Engineer: The target is peptide deformylase from the Microgenomates group: MTRIIEEMKKTLIDTTDPKGVGLAAPQVGKPLRIFIAKPTDNSKIMVFINPEIIERSSDLDYVRRPKKSNKASKKLEGCLSLPTIWGPVLRVQSLTLSFLDEKGIKHTKAFKNFMATIIQHEIDHLDGVLFSKRVLEQKGILYKSHKNTKGEDEFEKIEV

The starting minibinder is: MTALELLELQIRWTLAKFPHEVKNASPEEVDEQVEFYSKYYKISEEDARRIILEERIRMGYQPP

The predicted pose of the binder on its target:
Amino acid sequence: MTRIIEEMKKTLIDTTDPKGVGLAAPQVGKPLRIFIAKPTDNSKIMVFINPEIIERSSDLDYVRRPKKSNKASKKLEGCLSLPTIWGPVLRVQSLTLSFLDEKGIKHTKAFKNFMATIIQHEIDHLDGVLFSKRVLEQKGILYKSHKNTKGEDEFEKIEV
Amino acid sequence: MTALELLELQIRWTLAKFPHEVKNASPEEVDEQVEFYSKYYKISEEDARRIILEERIRMGYQPP
Repeated sequence: MTRIIEEMKKTLIDTTDPKGVGLAAPQVGKPLRIFIAKPTDNSKIMVFINPEIIERSSDLDYVRRPKKSNKASKKLEGCLSLPTIWGPVLRVQSLTLSFLDEKGIKHTKAFKNFMATIIQHEIDHLDGVLFSKRVLEQKGILYKSHKNTKGEDEFEKIEV
Repeated sequence: MTALELLELQIRWTLAKFPHEVKNASPEEVDEQVEFYSKYYKISEEDARRIILEERIRMGYQPP
């Protein structure tokens, strides 16, 4: 278990443009209910074992990122295992989660905004659900990104 | 692009993390991978096996 978590941490840290903020064990081929999160560059990696959402708020919104961004992807979710794919997903903006930490200690904690979005995204991975499925369920549009001549991201709609 | 094609991208990304293990997997290990991806992503075993074989070939596996 510790080796798998350390491998997941390395995989997450090694991501660039965009920098990954979460990773679930199934994405690295492990049938374990574990995900990790790193919501900002300065955050320690948080480990969530056997997570269960026990309460959800009723407010739905697209992702609320912690830093102001002038990128077109500001309200779009992405995934490091689906490079260049982006889409809007409505998710609850606060939740209470039961989980074990890396030391095996049980916690019940409230999370809101960006962390709430990350948690829901990663639990979907544990259930075999990609964010792209959520986008399509909600009748949203998936986008594919590419760099323009100025090195800026541009988005094109994907026909699905 | 179909929903299956998006799942293929995810599965191929995952397989690419373990190229030696995937390329050199025994028949029993391939069956385990097929079962895992089929159950986890709710795709047919036929589709899971196709995706895995294609990726193994890209990695240099030579089918008999």

Analyst: All structures and binding changes here are computed predictions, not measurements.

Engineer: What happens with binder mutations methionine 1 to arginine and leucine 9 to isoleucine?

Analyst: Met1 touches target Ile158 and shares a backbone hydrogen bond with Glu159, while Leu9 rests on target Leu82. The candidate scores below the starting baseline. Ile9 keeps its contact but Arg1 finds no stable partner, suggesting a lost terminal anchor.

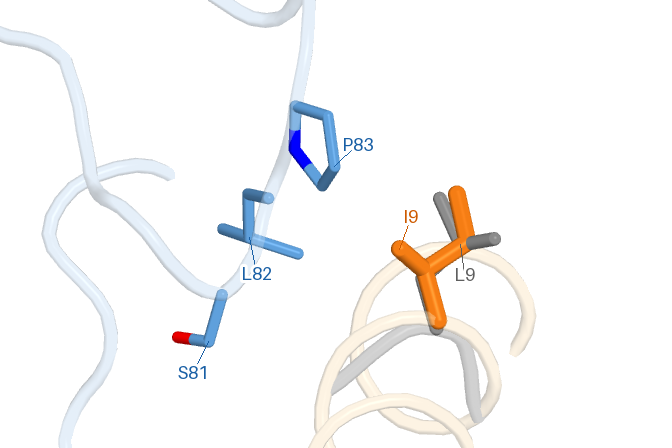
Leucine 9 to isoleucine near target Leu82, with the old side chain gray, the new orange and target residues blue. Dashes in these pictures mark polar contacts in a single prediction; the text follows the consensus of the predictions, so the two can differ.

Engineer: And threonine 14 to aspartate with phenylalanine 36 to tyrosine?

Analyst: Thr14, in helix 1, touches target Gln27 and Val28 and hydrogen-bonds to Gln27's backbone. Phe36, in helix 3, covers target Pro26, Gly29 and Pro31. This scores far below the baseline, with no reliable pose. Burying aspartate's charge may be costly, but neither mutation is isolated.

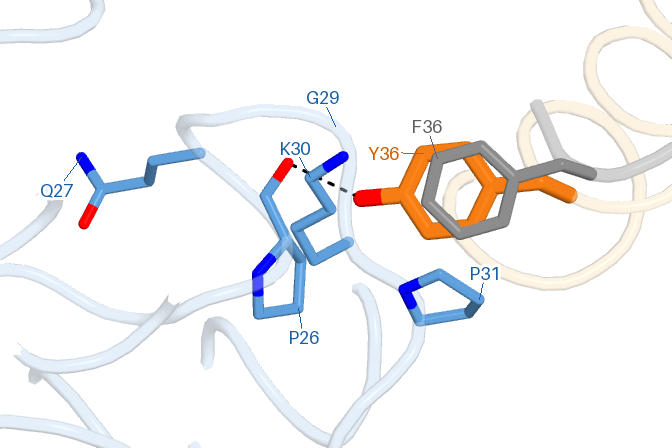
Phenylalanine 36 to tyrosine near target Pro26, Gly29 and Pro31.

Engineer: What about methionine 1 to tryptophan and lysine 42 to tyrosine?

Analyst: Met1 holds target Ile158 and Glu159; the binder's loop residue Lys42 has no lasting contact. The pair scores below the baseline. Trp1 shifts to target Ile85 and Tyr42 grazes target Asp127, apparently a poor trade.

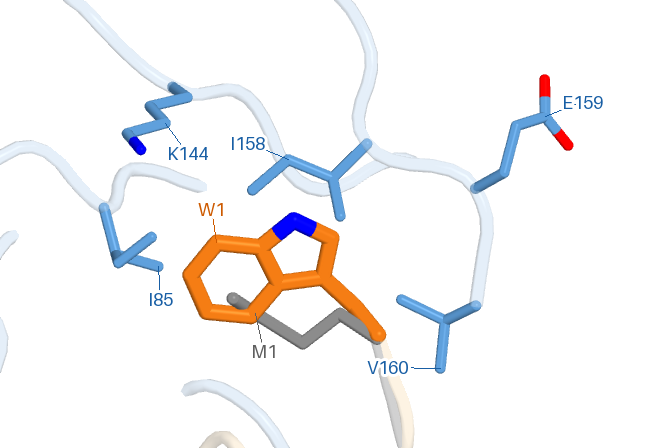
Methionine 1 to tryptophan near target Ile85, Ile158 and Glu159.

Engineer: Phenylalanine 18 to arginine with leucine 53 to glutamate?

Analyst: Phe18, in a loop, leans on target Val28, while Leu53 in helix 4 has no stable partner. The candidate scores above the baseline and replaces it. Arg18 keeps that contact and forms a salt bridge with target Glu7, though it also meets the like-charged Lys30. Binder Glu21 now pairs with that lysine, and binder Trp13 and Lys17 reach target Leu23 and Val28, respectively. Charge pairing probably helps, although Glu53 could contribute.

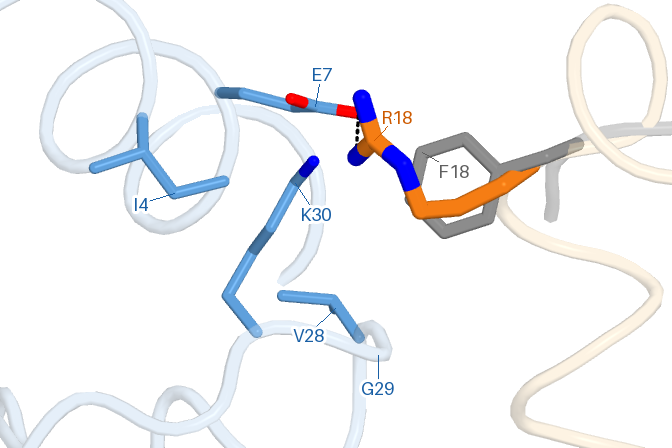
Phenylalanine 18 to arginine near target Glu7, Val28 and Lys30.

Engineer: How about threonine 14 to histidine and arginine 18 to asparagine?

Analyst: Thr14 bonds to target Gln27, and Arg18 pairs with target Glu7. This scores far below the baseline. His14 bonds instead to the backbone of target Val28 and Gly29, and Asn18 disengages. The salt bridges from binder Arg18 and Glu21 vanish, a likely cost.

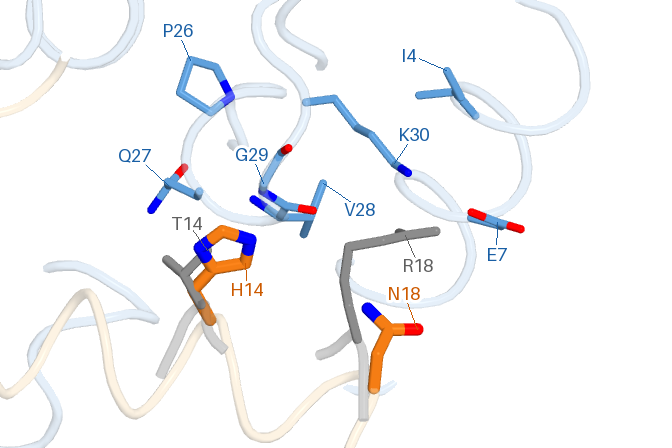
Threonine 14 to histidine and arginine 18 to asparagine near target Glu7, Gln27 and Val28.

Engineer: Leucine 9 to arginine?

Analyst: Leu9, in helix 1, touches target Leu82. The candidate scores about level with the baseline, which stays. Arg9 loses that contact and approaches the positive target Lys144, so this position seems tolerant.

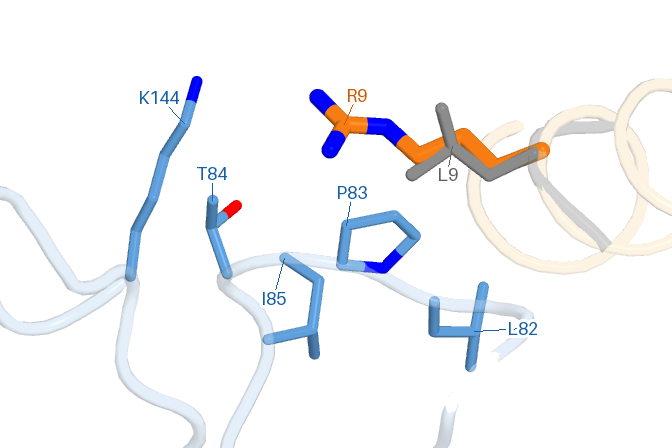
Leucine 9 to arginine near target Leu82 and Lys144.

Engineer: And glutamine 10 to methionine with tyrosine 41 to histidine?

Analyst: Gln10, in helix 1, hydrogen-bonds to target Ser81 and touches Leu130; Tyr41 skims target Pro26, Gly128 and Leu130. This roughly ties, leaving the baseline unchanged. Met10 lies against target Gln27, Ser81, Leu82 and Leu130, while His41 makes no lasting contact. Extra packing may offset the lost hydrogen bond.

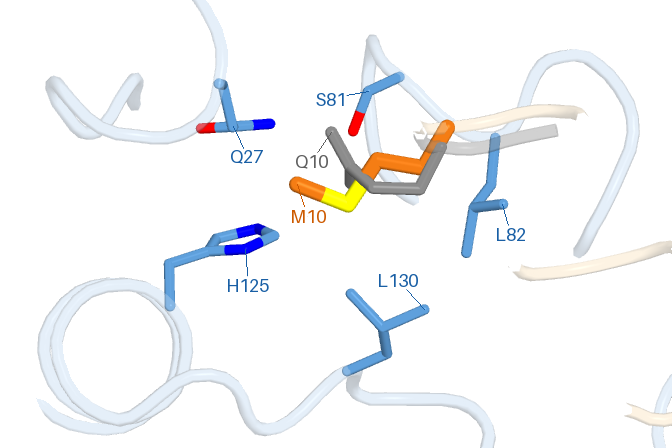
Glutamine 10 to methionine near target Ser81, Leu82 and Leu130.

Engineer: Phenylalanine 36 to valine?

Analyst: Phe36 covers target Gly29 and Pro31. The candidate scores about the same and is not kept. Val36 only brushes target Pro31, so the ring appears dispensable.

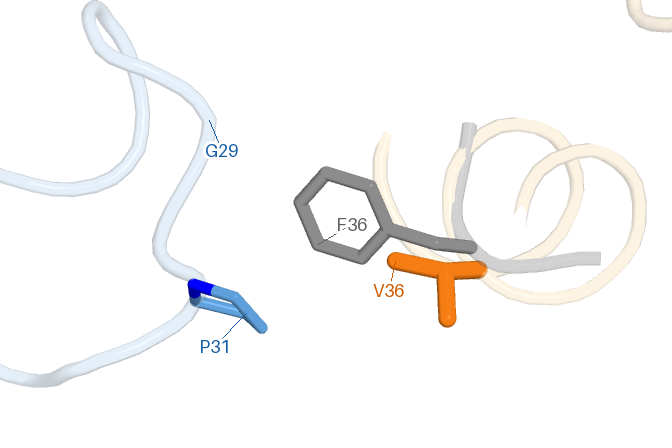
Phenylalanine 36 to valine near target Gly29 and Pro31.

Engineer: What of leucine 7 to valine and threonine 14 to phenylalanine?

Analyst: Leu7 rests on target Leu130, and Thr14 bonds to the backbone of target Gln27. Together the mutations score far below the baseline. The shorter Val7 hardly reaches its partner, and Phe14 packs without the hydrogen bond. Binder Lys17 and Arg18 also lose packing, perhaps displaced by the ring.

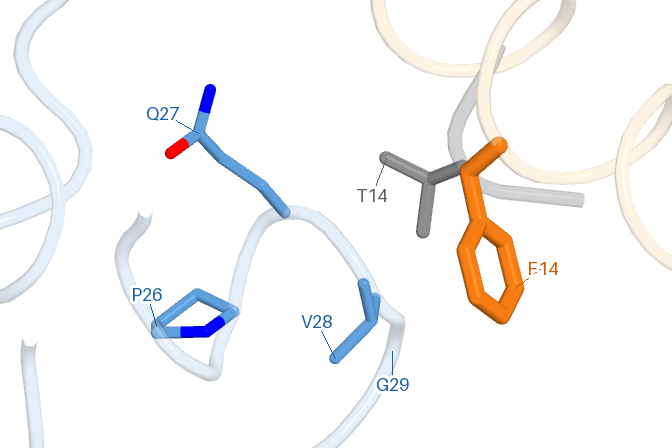
Threonine 14 to phenylalanine near target Gln27, Val28 and Gly29.

Engineer: Glutamine 10 to histidine?

Analyst: Gln10 bonds to target Ser81 and touches Leu130. This scores above the baseline and is carried forward. His10 retains both interactions and adds packing against target Ser81 and Leu82. Binder Leu9 and Trp13 gain target Pro83, though binder Thr14 and Tyr40 shed some packing. The ring plausibly combines glutamine's hydrogen bonding with packing like methionine's.

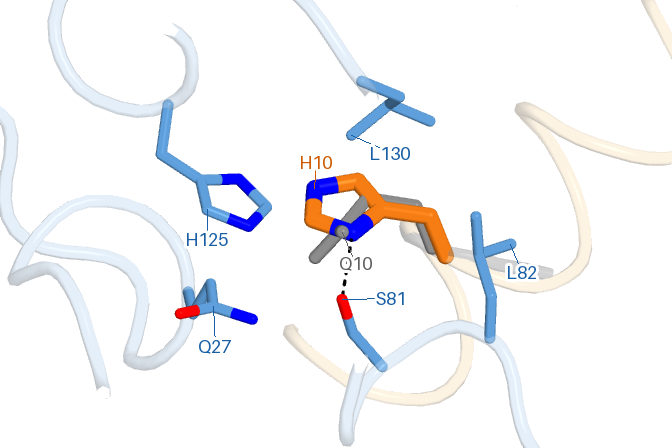
Glutamine 10 to histidine near target Ser81, Leu82 and Leu130.

Engineer: And alanine 3 to proline?

Analyst: Ala3 grazes target Val160. The candidate scores on a par with the baseline, which stands. Pro3 settles against that valine for no clear gain; proline is often tolerated at the start of a helix, as here.

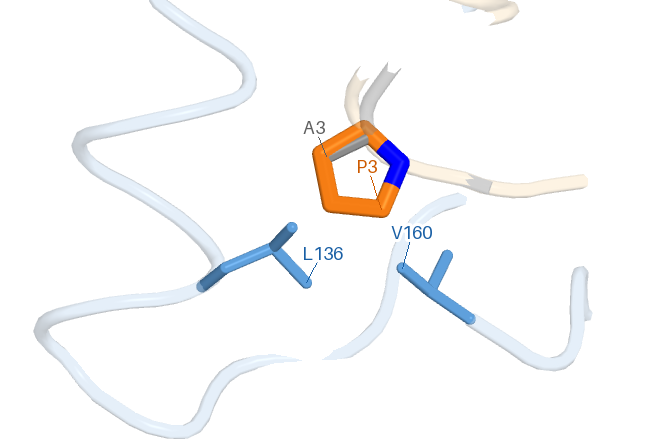
Alanine 3 to proline near target Leu136 and Val160.

Engineer: Methionine 1 to alanine with threonine 2 to tyrosine?

Analyst: Met1 holds target Ile158 and Glu159, and Thr2 brushes target Val160. This scores below the baseline. Tyr2 covers target Ile158 and Val160, but Ala1 lets go. The new packing apparently cannot replace methionine's contact and backbone bond.

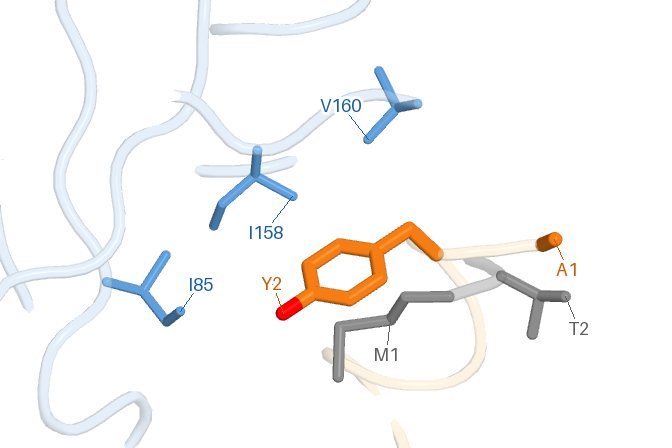
Methionine 1 to alanine and threonine 2 to tyrosine near target Ile158 and Val160, with the old binder overlaid on the new pose.

Engineer: How about leucine 9 to phenylalanine and arginine 18 to tyrosine?

Analyst: Leu9 touches target Leu82 and Pro83; Arg18 meets target Glu7, Val28 and Lys30. The pair scores far below the baseline. Phe9 keeps the same partners, while Tyr18 lies on target Val28 and Gly29 without a salt bridge, the likelier cause.

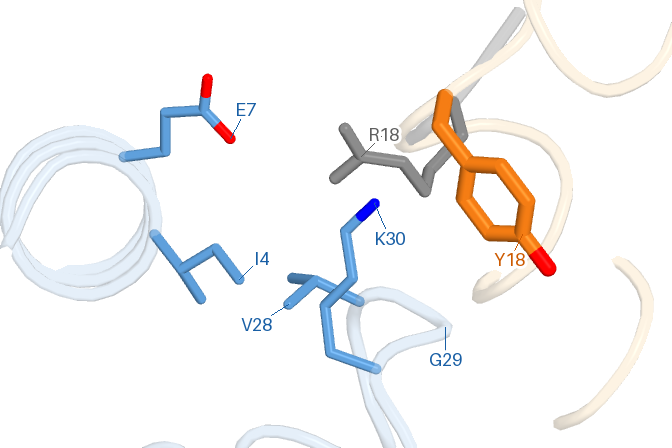
Arginine 18 to tyrosine near target Glu7, Val28 and Gly29.

Engineer: Tyrosine 40 to histidine and tyrosine 41 to lysine?

Analyst: Both sit in helix 3 against target Gly128. Tyr40 also touches target Pro26 and bonds to the backbone of His125 and Leu126. The candidate scores above the baseline, and both mutations are kept. Those contacts survive, and His40 adds a hydrogen bond to the backbone of target Gly128. A compact polar ring may suit this stretch of backbone, though Lys41's share is unresolved.

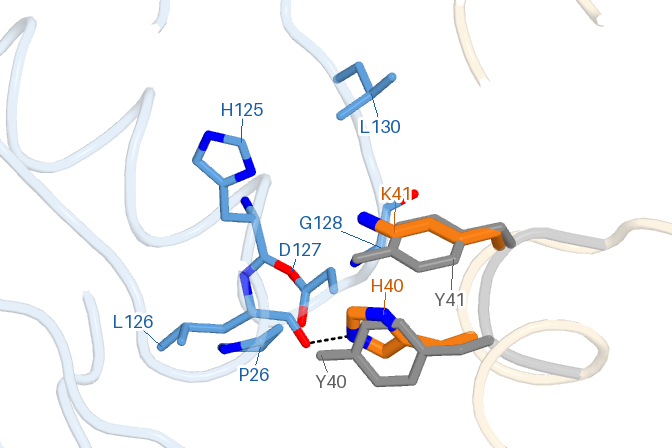
Tyrosine 40 to histidine and tyrosine 41 to lysine near target His125, Leu126 and Gly128.

Engineer: Tryptophan 13 to tyrosine?

Analyst: Trp13, in helix 1, nestles among target Leu23, Gln27, Leu80, Ser81 and Pro83, bonding to Leu80's backbone. This scores far below the baseline, and the binder cannot be placed reliably. Tyrosine probably cannot match the larger ring's shape and hydrogen-bond geometry.

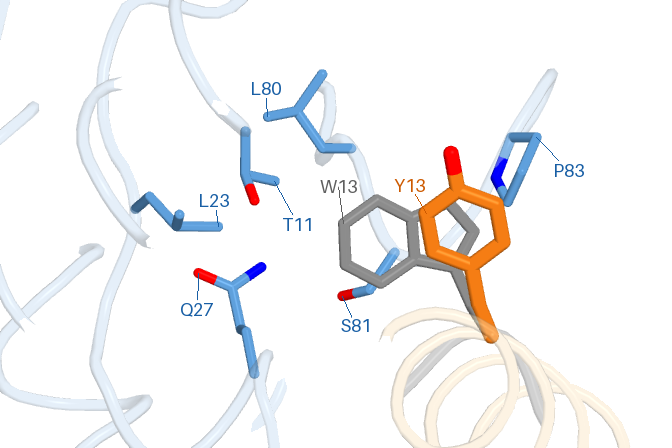
Tryptophan 13 to tyrosine near target Leu23 and Leu80, with the variant overlaid on the earlier pose.

Engineer: And lysine 17 to leucine with glutamate 21 to asparagine?

Analyst: Lys17 touches target Val28, and Glu21, in helix 2, pairs with target Lys30. The candidate scores far below the baseline, with no dependable pose. Losing the salt bridge may matter, but the mutations' effects cannot be separated.

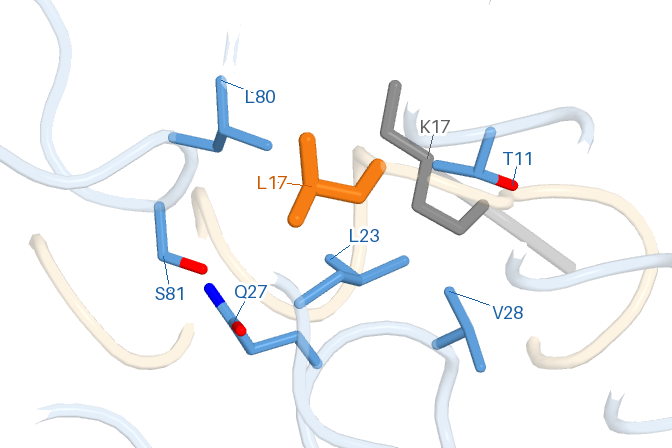
Lysine 17 to leucine near target Gln27 and Val28.

Engineer: What about histidine 10 to glutamine and histidine 40 to leucine?

Analyst: His10 bonds to target Ser81, and His40 to the backbone of target His125, Leu126 and Gly128. This scores below the baseline. Gln10 keeps the contacts and adds a bond to target His125, but Leu40 only touches target Gly128, which binder Lys41 loses. Leucine's nonpolar side chain is a likely cause, though glutamine also trails histidine when compared alone.

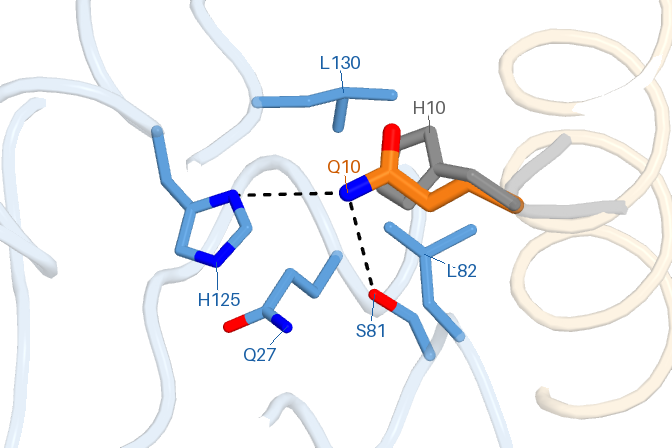
Histidine 10 to glutamine near target Ser81 and His125.

Engineer: Which design is best overall?

Analyst: The one carrying His10, Arg18, His40, Lys41 and Glu53, which scores far above the start with a confidently predicted interface: MTALELLELHIRWTLAKRPHEVKNASPEEVDEQVEFYSKHKKISEEDARRIIEEERIRMGYQPP

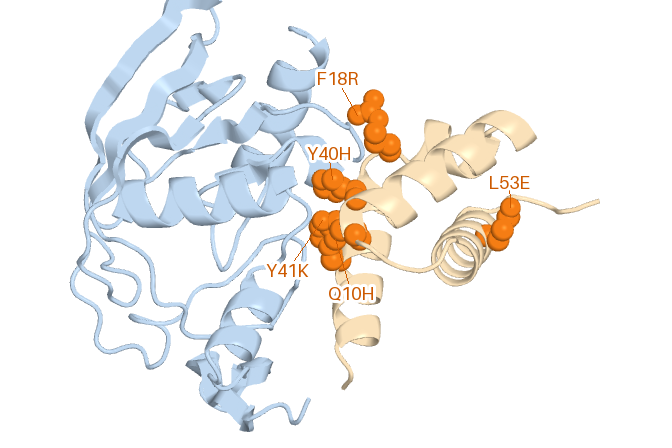
The final complex, with the target pale blue, the binder pale orange and changed side chains as orange spheres.

Engineer: What does this target want from a binder?

Analyst: On helix 1, the predictions favor tryptophan at 13 against target Leu80, histidine at 10 to pack and hydrogen-bond at target Ser81, and small, polar threonine at 14 beside target Gln27. They also favor binder Arg18 and Glu21 opposite target Glu7 and Lys30, binder His40 (alongside Lys41) bonding to the backbone around target Leu126, and binder Met1 on target Ile158.

Binder positions 3, 9 and 36 look tolerant. Tyrosine at 13 is disfavored. So, judging only from paired mutations, are bulky or charged residues at 14, leucine at 40, replacing Met1 and removing the salt bridges.